The target is the Tetratrico peptide repeat group 5 domain-containing protein from Actinomycetes, possibly a single domain of it.

Target sequence: MDYEAEAAAEYRRALELGLDDARHAQLAVQYGSTLRNLGQLDEAIAVLSAAPAHESTGTAPRIVLALALHSAGRKDEALRVAIESQIEFLPQYHQSMREYAAALTDTAPCDDPTHN

Starting minibinder: MSRLERKLARLRSIARERTRDDPALRRSIDIIFDLAESAEDPRAAVAKLAIMLNGLGSGPPVESDPEERRRLRRELREYRRELREEARRA

A model of the two together, with the target as the first chain:
């Protein structure tokens, strides 16, 4: 018996009921992990991306999102998400870190010579 | 083992020590280092991990050497320049 598919259906129904942020974040971690185990990576990414921040889950929704992104082959995006989830305050490298993280996933404008 | 691999292993060891009392954070740290091993730019990944470790708890700063910070800034500028050149050639 594969309880993962039944669990996924129950998690989906619970999300459709409309939850407070704490329950939504907790459920998103469980549902997103289940979807990733089932190989439904696009749905896992969508669910985890929509999860609200809450102290009860800490960084878990973002870390599981990074795992789903990595499983989907989006490896630099996964690293960006994982690192950003752990960054609260960075001393003198804050701007350079933002530029590096953005460069992993964005195409920079090619004719912007005056940047910082 | 390469120098970058040795440095990555050392950073992971420091991270495990600083998160000994927080098992959930410790698991997150291990995941982050596993992801960093597959990064396309391993030198930049190591630098970012060192910066992250300075925010994770008490202990001596990692990569607090001003020369290393200046080197990181130069490398990030060169990397951004290379991305612009690739976009222009495509």
């Amino acid at each position: 018996m594969d309880y993962e598919a039944e669990a996924a259906a129950e998690y989906r129904r619970a999300l459709e009921l409309g939850l407070d942020d704490a329950r939504h974040a907790q459920l998103a971690v469980q549902y997103g992990s289940t979807l990733r185990n089932l190989g439904q990576l696009d749905e896992a990414i969508a669910v985890l991306s929509a999860a609200p921040a809450h102290e009860s889950t800490g960084t878990a929704p973002r870390i599981v999102l990074a795992l789903a992104l990595h499983s989907a082959g989006r490896k630099d995006e996964a690293l960006r998400v994982a690192i950003e989830s752990q960054i609260e305050f960075l001393p003198q490298y804050h701007q350079s870190m933002r530029e590096y993280a953005a460069a992993l996933t964005d195409t920079a404008p090619c004719d912007d010579p005056t940047h910082n | 083992m390469s120098r970058l691999e040795r440095k990555l292993a050392r950073l992971r060891s420091i991270a495990r020590e600083r998160t000994r009392d927080d098992p959930a954070l410790r698991r997150s740290i291990d995941i982050i280092f596993d992801l960093a091993e597959s990064a396309e730019d391993p030198r930049a990944a190591v630098a970012k991990l060192a910066i992250m470790l300075n925010g994770l708890g008490s202990g001596p700063p990692v990569e607090s050497d001003p020369e290393e910070r200046r080197r990181l800034r130069r490398e990030l500028r060169e990397y951004r320049r290379e991305l612009r050149e690739e976009a222009r050639r495509a």

None of these binders was made or tested; all structures and binding effects are predictions.

## Round 1: D41S

With D41S, the binder was predicted to bind less avidly, and the starting design remained the running best. Binder D41 sat in a loop without steady target contact, yet the serine variant could not be placed reliably. The contacts did not explain the loss.

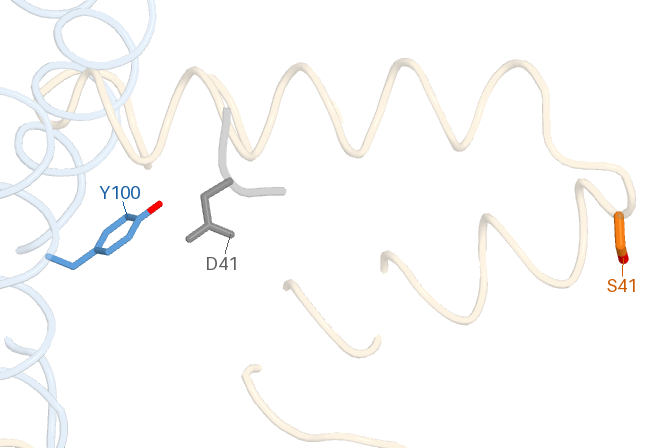
D41S near target Y100, with the old side chain in gray, the new one in orange and target residues in blue. Dashes in these pictures mark polar contacts in a single prediction; the description keeps to bonds found in a majority of the models.

## Round 2: R69K+R73K

R69K+R73K was evaluated for its effect on binding, and the prediction was roughly neutral, so the pair was not kept. Both mutations preserved positive charge on binder helix 4, and neither position engaged the target consistently before or after. The pose shifted and binder I51 left target M97, at little apparent cost.

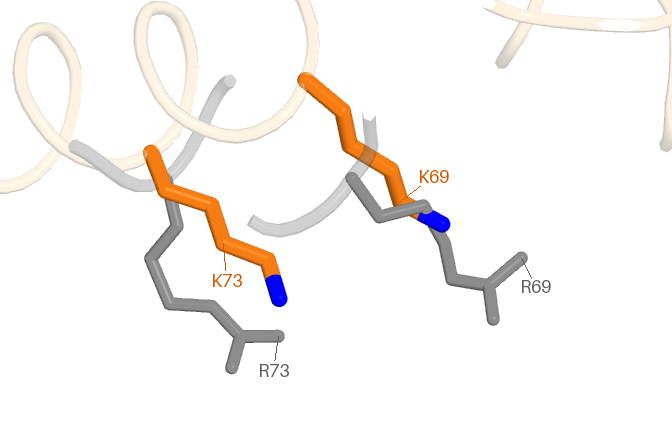
R69K+R73K, with no target residue close enough to be drawn.

## Round 3: A39G

Once A39G was introduced, the modelled interaction weakened, and the mutation was dropped. Binder A39, in the loop after helix 2, had only grazed target D76; with glycine, no dependable pose emerged. Extra backbone freedom may have cost more than that small contact did.

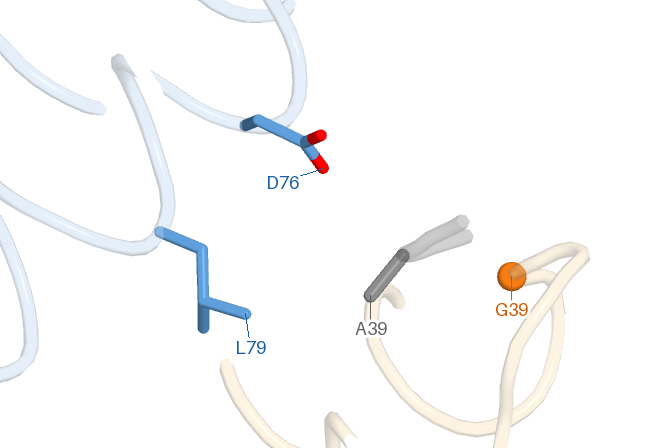
A39G beside target D76 and L79.

## Round 4: L35V+R70Q

Due to L35V+R70Q, predicted binding was undermined, and the starting design stayed. On binder helix 2, L35 had packed against target H70, A78 and L79, whereas R70 on helix 4 had no lasting partner. The variant's placement was uncertain. Valine is shorter and less comfortable in a helix, making it the likelier cause, though the pair did not isolate it.

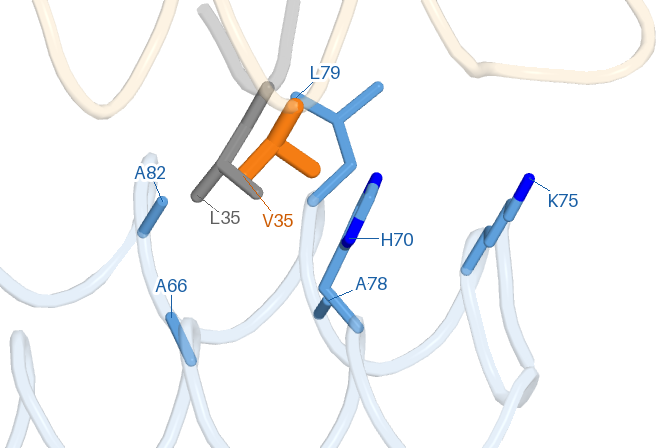
L35V among target H70, A78 and L79.

## Round 5: A39Y+R84Y

Swapped into the running best, A39Y+R84Y impaired computed binding and was discarded. Binder A39 had brushed target D76, R84 on helix 4 had made no steady contact, and the double tyrosine variant found no convincing pose. Together with round 3, this suggested that the loop suited alanine, although R84Y could have contributed.

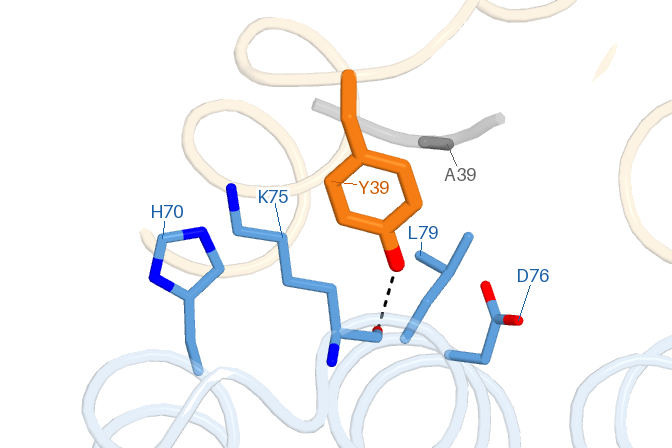
A39Y near target H70, K75, D76 and L79.

## Round 6: L76M+R84V

With L76M+R84V, the binder was expected to hold the target less well, so neither was retained. Binder L76 had rested against target Y100, while R84 lacked a regular partner. The model could not settle the variant's position. Flexible methionine may have fitted the ring less well, or valine may have unsettled helix 4.

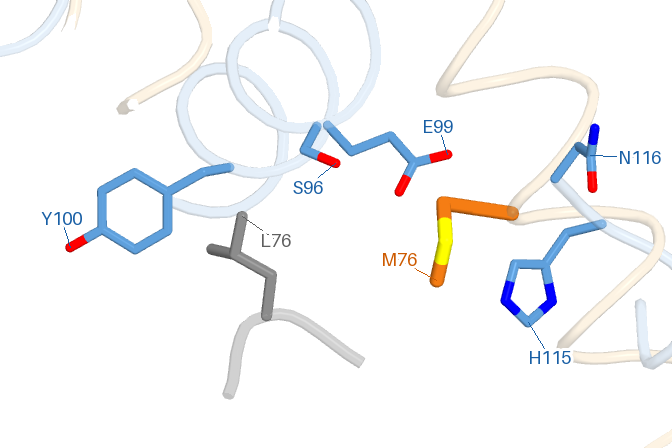
L76M near target S96, E99 and Y100.

## Round 7: A45E+R84V

For A45E+R84V, the predicted effect on binding was unfavorable, and the running best stood. A45 on binder helix 3 had lightly touched target L79, and R84 had no stable contact to lose. Again the pose was unreliable. A carboxylate beside leucine could be costly, but R84V, shared with round 6, was also a suspect.

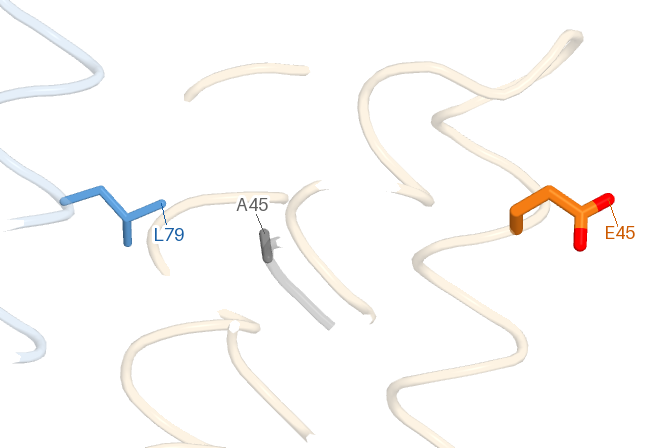
A45E beside target L79.

## Round 8: I32L+I51L

Once I32L+I51L was introduced, the computed interaction weakened, and both isoleucines stayed. Binder I32 on helix 2 had nestled against target A82, I83 and Q86, and I51 on helix 3 against M97. The variant had no trustworthy pose. Leucine keeps the size and hydrophobicity but moves the branch, so shape probably mattered at one site or both.

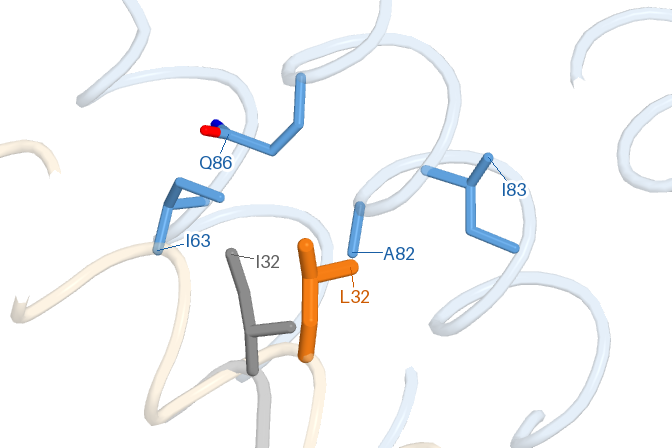
I32L against target I63, A82, I83 and Q86.

## Round 9: A36S

Due to A36S, the modelled interaction suffered, and serine was rejected. A36 on binder helix 2 had packed against target L79, while the variant could not be docked with confidence. A hydroxyl was presumably a poor substitute for a plain methyl against that hydrophobic side chain.

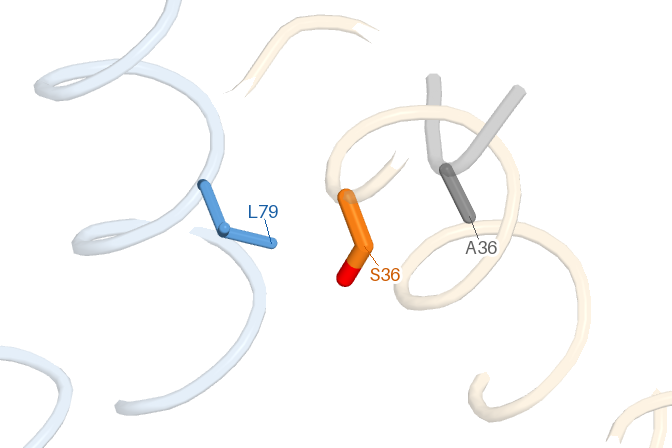
A36S beside target L79.

## Round 10: R70Q+L72A

Swapped into the running best, R70Q+L72A greatly boosted predicted binding, and this variant took its place. Neither helix 4 position held a steady target contact before or after. Instead the pose shifted: binder L49 and M52 met target I83, and binder Y79 met target E84, while binder I51 left target M97. The benefit seemed indirect, perhaps from a resettling of the binder's helices, and could not be assigned to either mutation alone.

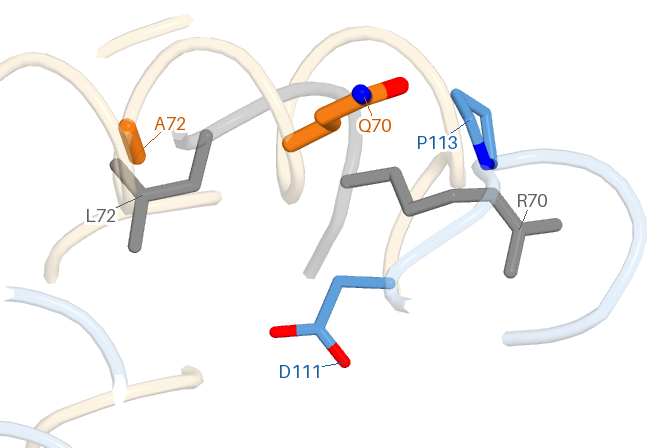
R70Q+L72A near target D111 and P113.

## Round 11: L56I+Y79L

With L56I+Y79L, the binder was predicted to bind far less avidly, and the round 10 design stayed. Binder loop residue L56 had packed against target L90, and Y79 on helix 4 had lain across target R80, V81 and E84. No credible pose remained. Altered branching in the loop or loss of the broad aromatic ring could have been responsible.

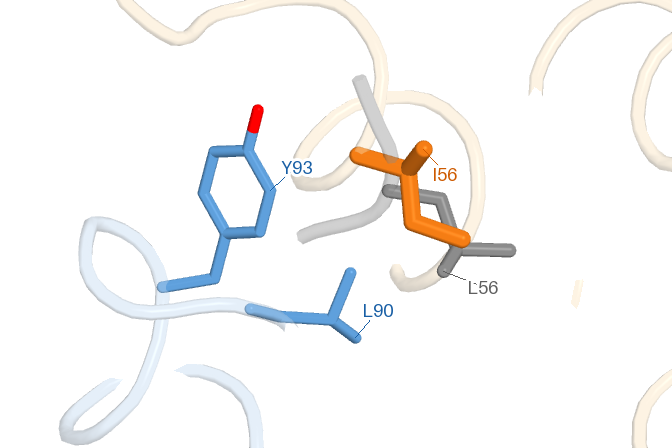
L56I near target L90 and Y93.

## Round 12: Q70A+Y79E

Q70A+Y79E was evaluated, and the computed call was strongly unfavorable, so it was set aside. Binder position 70 stayed out of steady contact. In a shifted pose, binder E79 still reached target R80 but lost V81 and E84. Glutamate offers less nonpolar surface than tyrosine and might repel target E84. Both rounds that removed the ring fared badly, though each carried a second mutation.

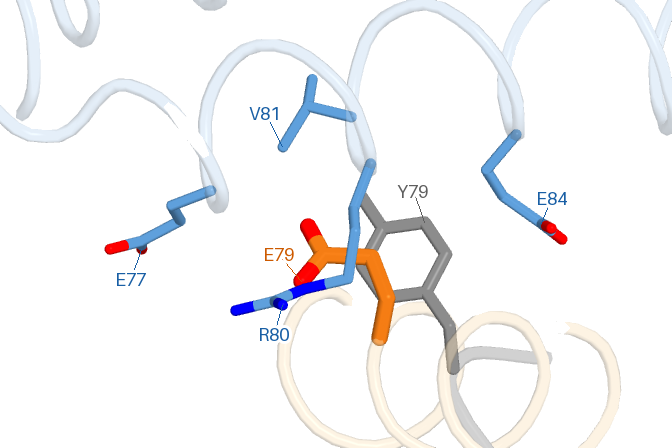
Y79E near target E77, R80, V81 and E84.

## Round 13: S28N+R69A

Once S28N+R69A was introduced, the predicted interaction strengthened, giving a new running best. On binder helix 2, S28 had packed against target I63; asparagine kept that contact, reached Q86 and hydrogen-bonded to T59. Binder position 69 remained unengaged, while binder K48 gained target R80. The longer polar side chain was the more evident explanation, although R69A came with it.

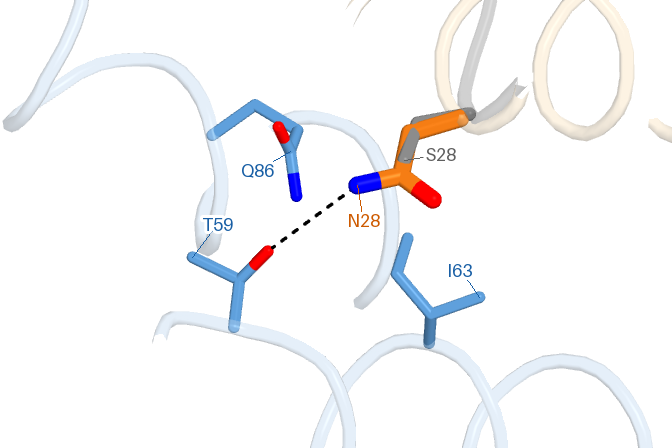
S28N among target T59, I63 and Q86.

## Round 14: R73T

Due to R73T, the modelled interaction was reinforced, and the mutation was carried forward. R73 on binder helix 4 had only skimmed target Y100, whereas threonine packed against M97. Nearby, binder E75 formed a salt bridge with target R80, and binder L76 met target I83. A compact, uncharged residue may have let this helix sit more snugly.

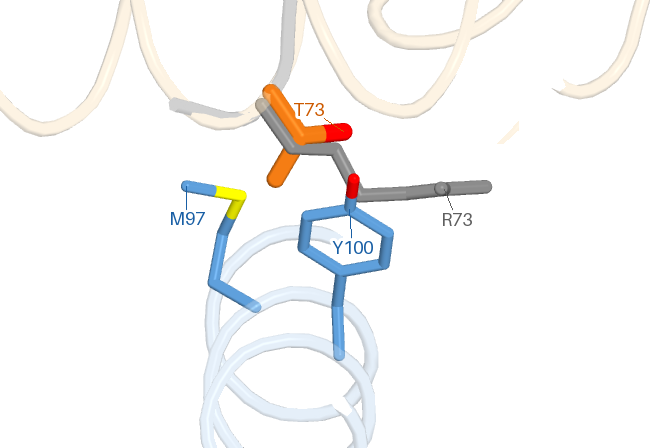
R73T near target M97 and Y100.

## Round 15: K48N

Swapped into the running best, K48N improved predicted binding and was kept. On binder helix 3, lysine had packed against target I83; asparagine lay against Y100 in a shifted pose. Binder L35 gained target A78, and binder M52 gained target L90 and M97. In exchange, binder E40 and D41 lost backbone hydrogen bonds to target D76, and binder L49 left target I83. Removing a long, charged side chain plausibly allowed better hydrophobic packing.

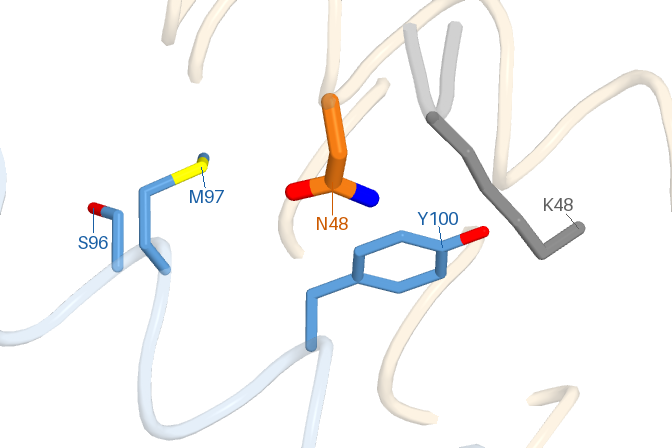
K48N near target S96, M97 and Y100.

## Round 16: L35I+G55H

With L35I+G55H, the binder was expected to bind much more weakly, and the round 15 design stood. Binder I35 kept leucine's contacts with target H70, A78 and L79 and added A66. On binder helix 3, G55 had grazed target P91, Q92 and Y93, while histidine pressed against Q92 and Y93. These added contacts did not account for the loss; strain from beta branching or crowding by histidine were possibilities.

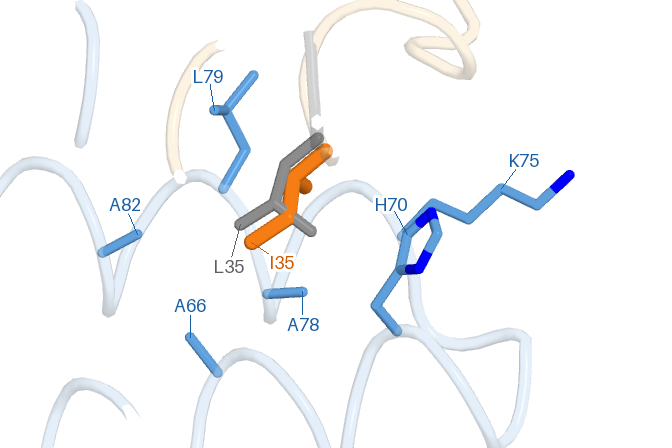
L35I among target A66, H70, A78 and L79.

## Round 17: L35G

For L35G, the prediction was strongly unfavorable, and leucine stayed. Glycine gave up the packing against target H70 and A78 and scarcely reached L79. The pose shifted, bringing binder N28, I31 and I32 against target A82, A78 and L79, respectively, but breaking N28's hydrogen bonds to target T59 and Q86. This lone mutation supported L35 as an anchor, probably through both its nonpolar shape and its preference for helices.

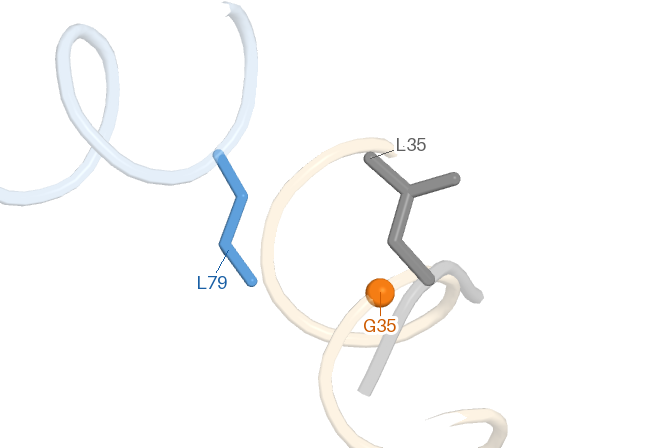
L35G near target L79.

## Round 18: A36G+R80F

Once A36G+R80F was introduced, computed binding weakened sharply, and the pair was discarded. Binder G36 made only glancing contact with target L79, where alanine had packed. R80 on binder helix 4 had packed against target D76 and D106, salt-bridged D76 and hydrogen-bonded to the L104 backbone; phenylalanine met target I87 instead.

In the shifted pose, binder I51 and M52 gained target Y100 and I83, and binder E40 regained its backbone bond to target D76. However, binder N28 lost its bond to target Q86, and binder I32 and N48 left target I83 and Y100. Both the missing methyl and the missing charge may have mattered.

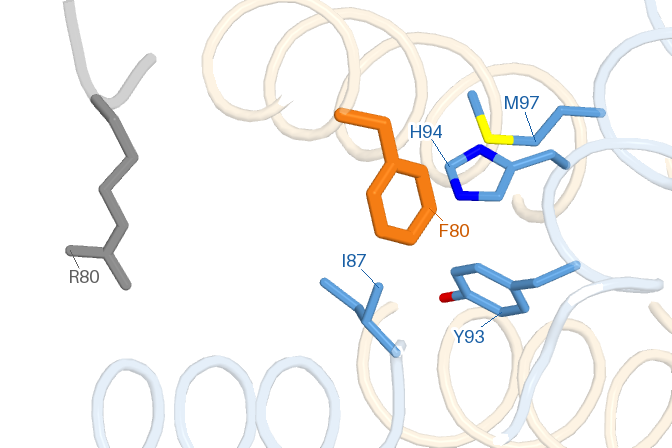
R80F near target I87, Y93, H94 and M97.

## Round 19: N28A

Due to N28A, the predicted interaction was severely undermined, and asparagine was retained. Binder N28 had hydrogen-bonded to target T59 and Q86 while packing against I63 and Q86; the alanine variant had no reliable placement. Alanine is shorter and lacks a polar side chain, so this result, like round 13, pointed to the value of the amide.

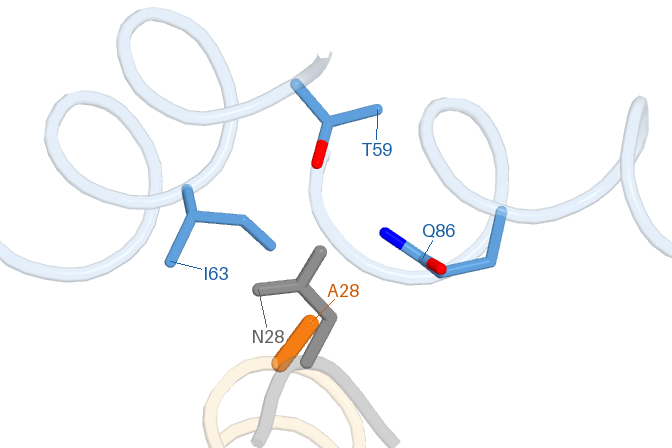
N28A among target T59, I63 and Q86.

## What the predictions favored

The best design overall came from round 15 and carried S28N+K48N+R69A+R70Q+L72A+R73T. It was predicted to bind far better than the start, with a confidently modelled interface.

Final sequence: MSRLERKLARLRSIARERTRDDPALRRNIDIIFDLAESAEDPRAAVANLAIMLNGLGSGPPVESDPEEAQRATRELREYRRELREEARRA

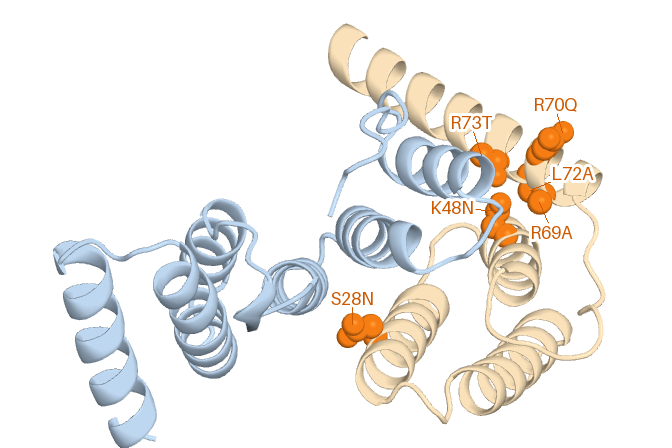
The final complex, with the target in pale blue, the binder in pale orange and side chains that differ from the start as orange spheres.

The predictions favored closely fitted nonpolar side chains on binder helix 2: I31 against target L67, I32 against target A82, I83 and Q86, L35 against target H70, A78 and L79, and a small A36 against target L79. Polar residues flanked them, with the N28 amide bonding to target T59 and Q86, and S38 to target H70.

On helix 3, the neutral N48 was preferred to lysine beside target Y100, while hydrophobic I51, M52 and loop residue L56 covered target L90, Y93 and M97. Helix 4 supplied L76 against target Y100, A103 and L104, and benefited from threonine at 73. Its arginines complemented the target's acids, R80 pairing with D76, and R81 and R84 with D106. Binder Y79 seemed important in an intermediate pose but was not among the final contacts.

The models argued against glycine at binder positions 35 and 39, serine at 36 and 41, and alanine at 28. More tentatively, since these came in pairs, they disfavored swapping among branched hydrophobic residues at the interface or replacing R80 with an aromatic ring.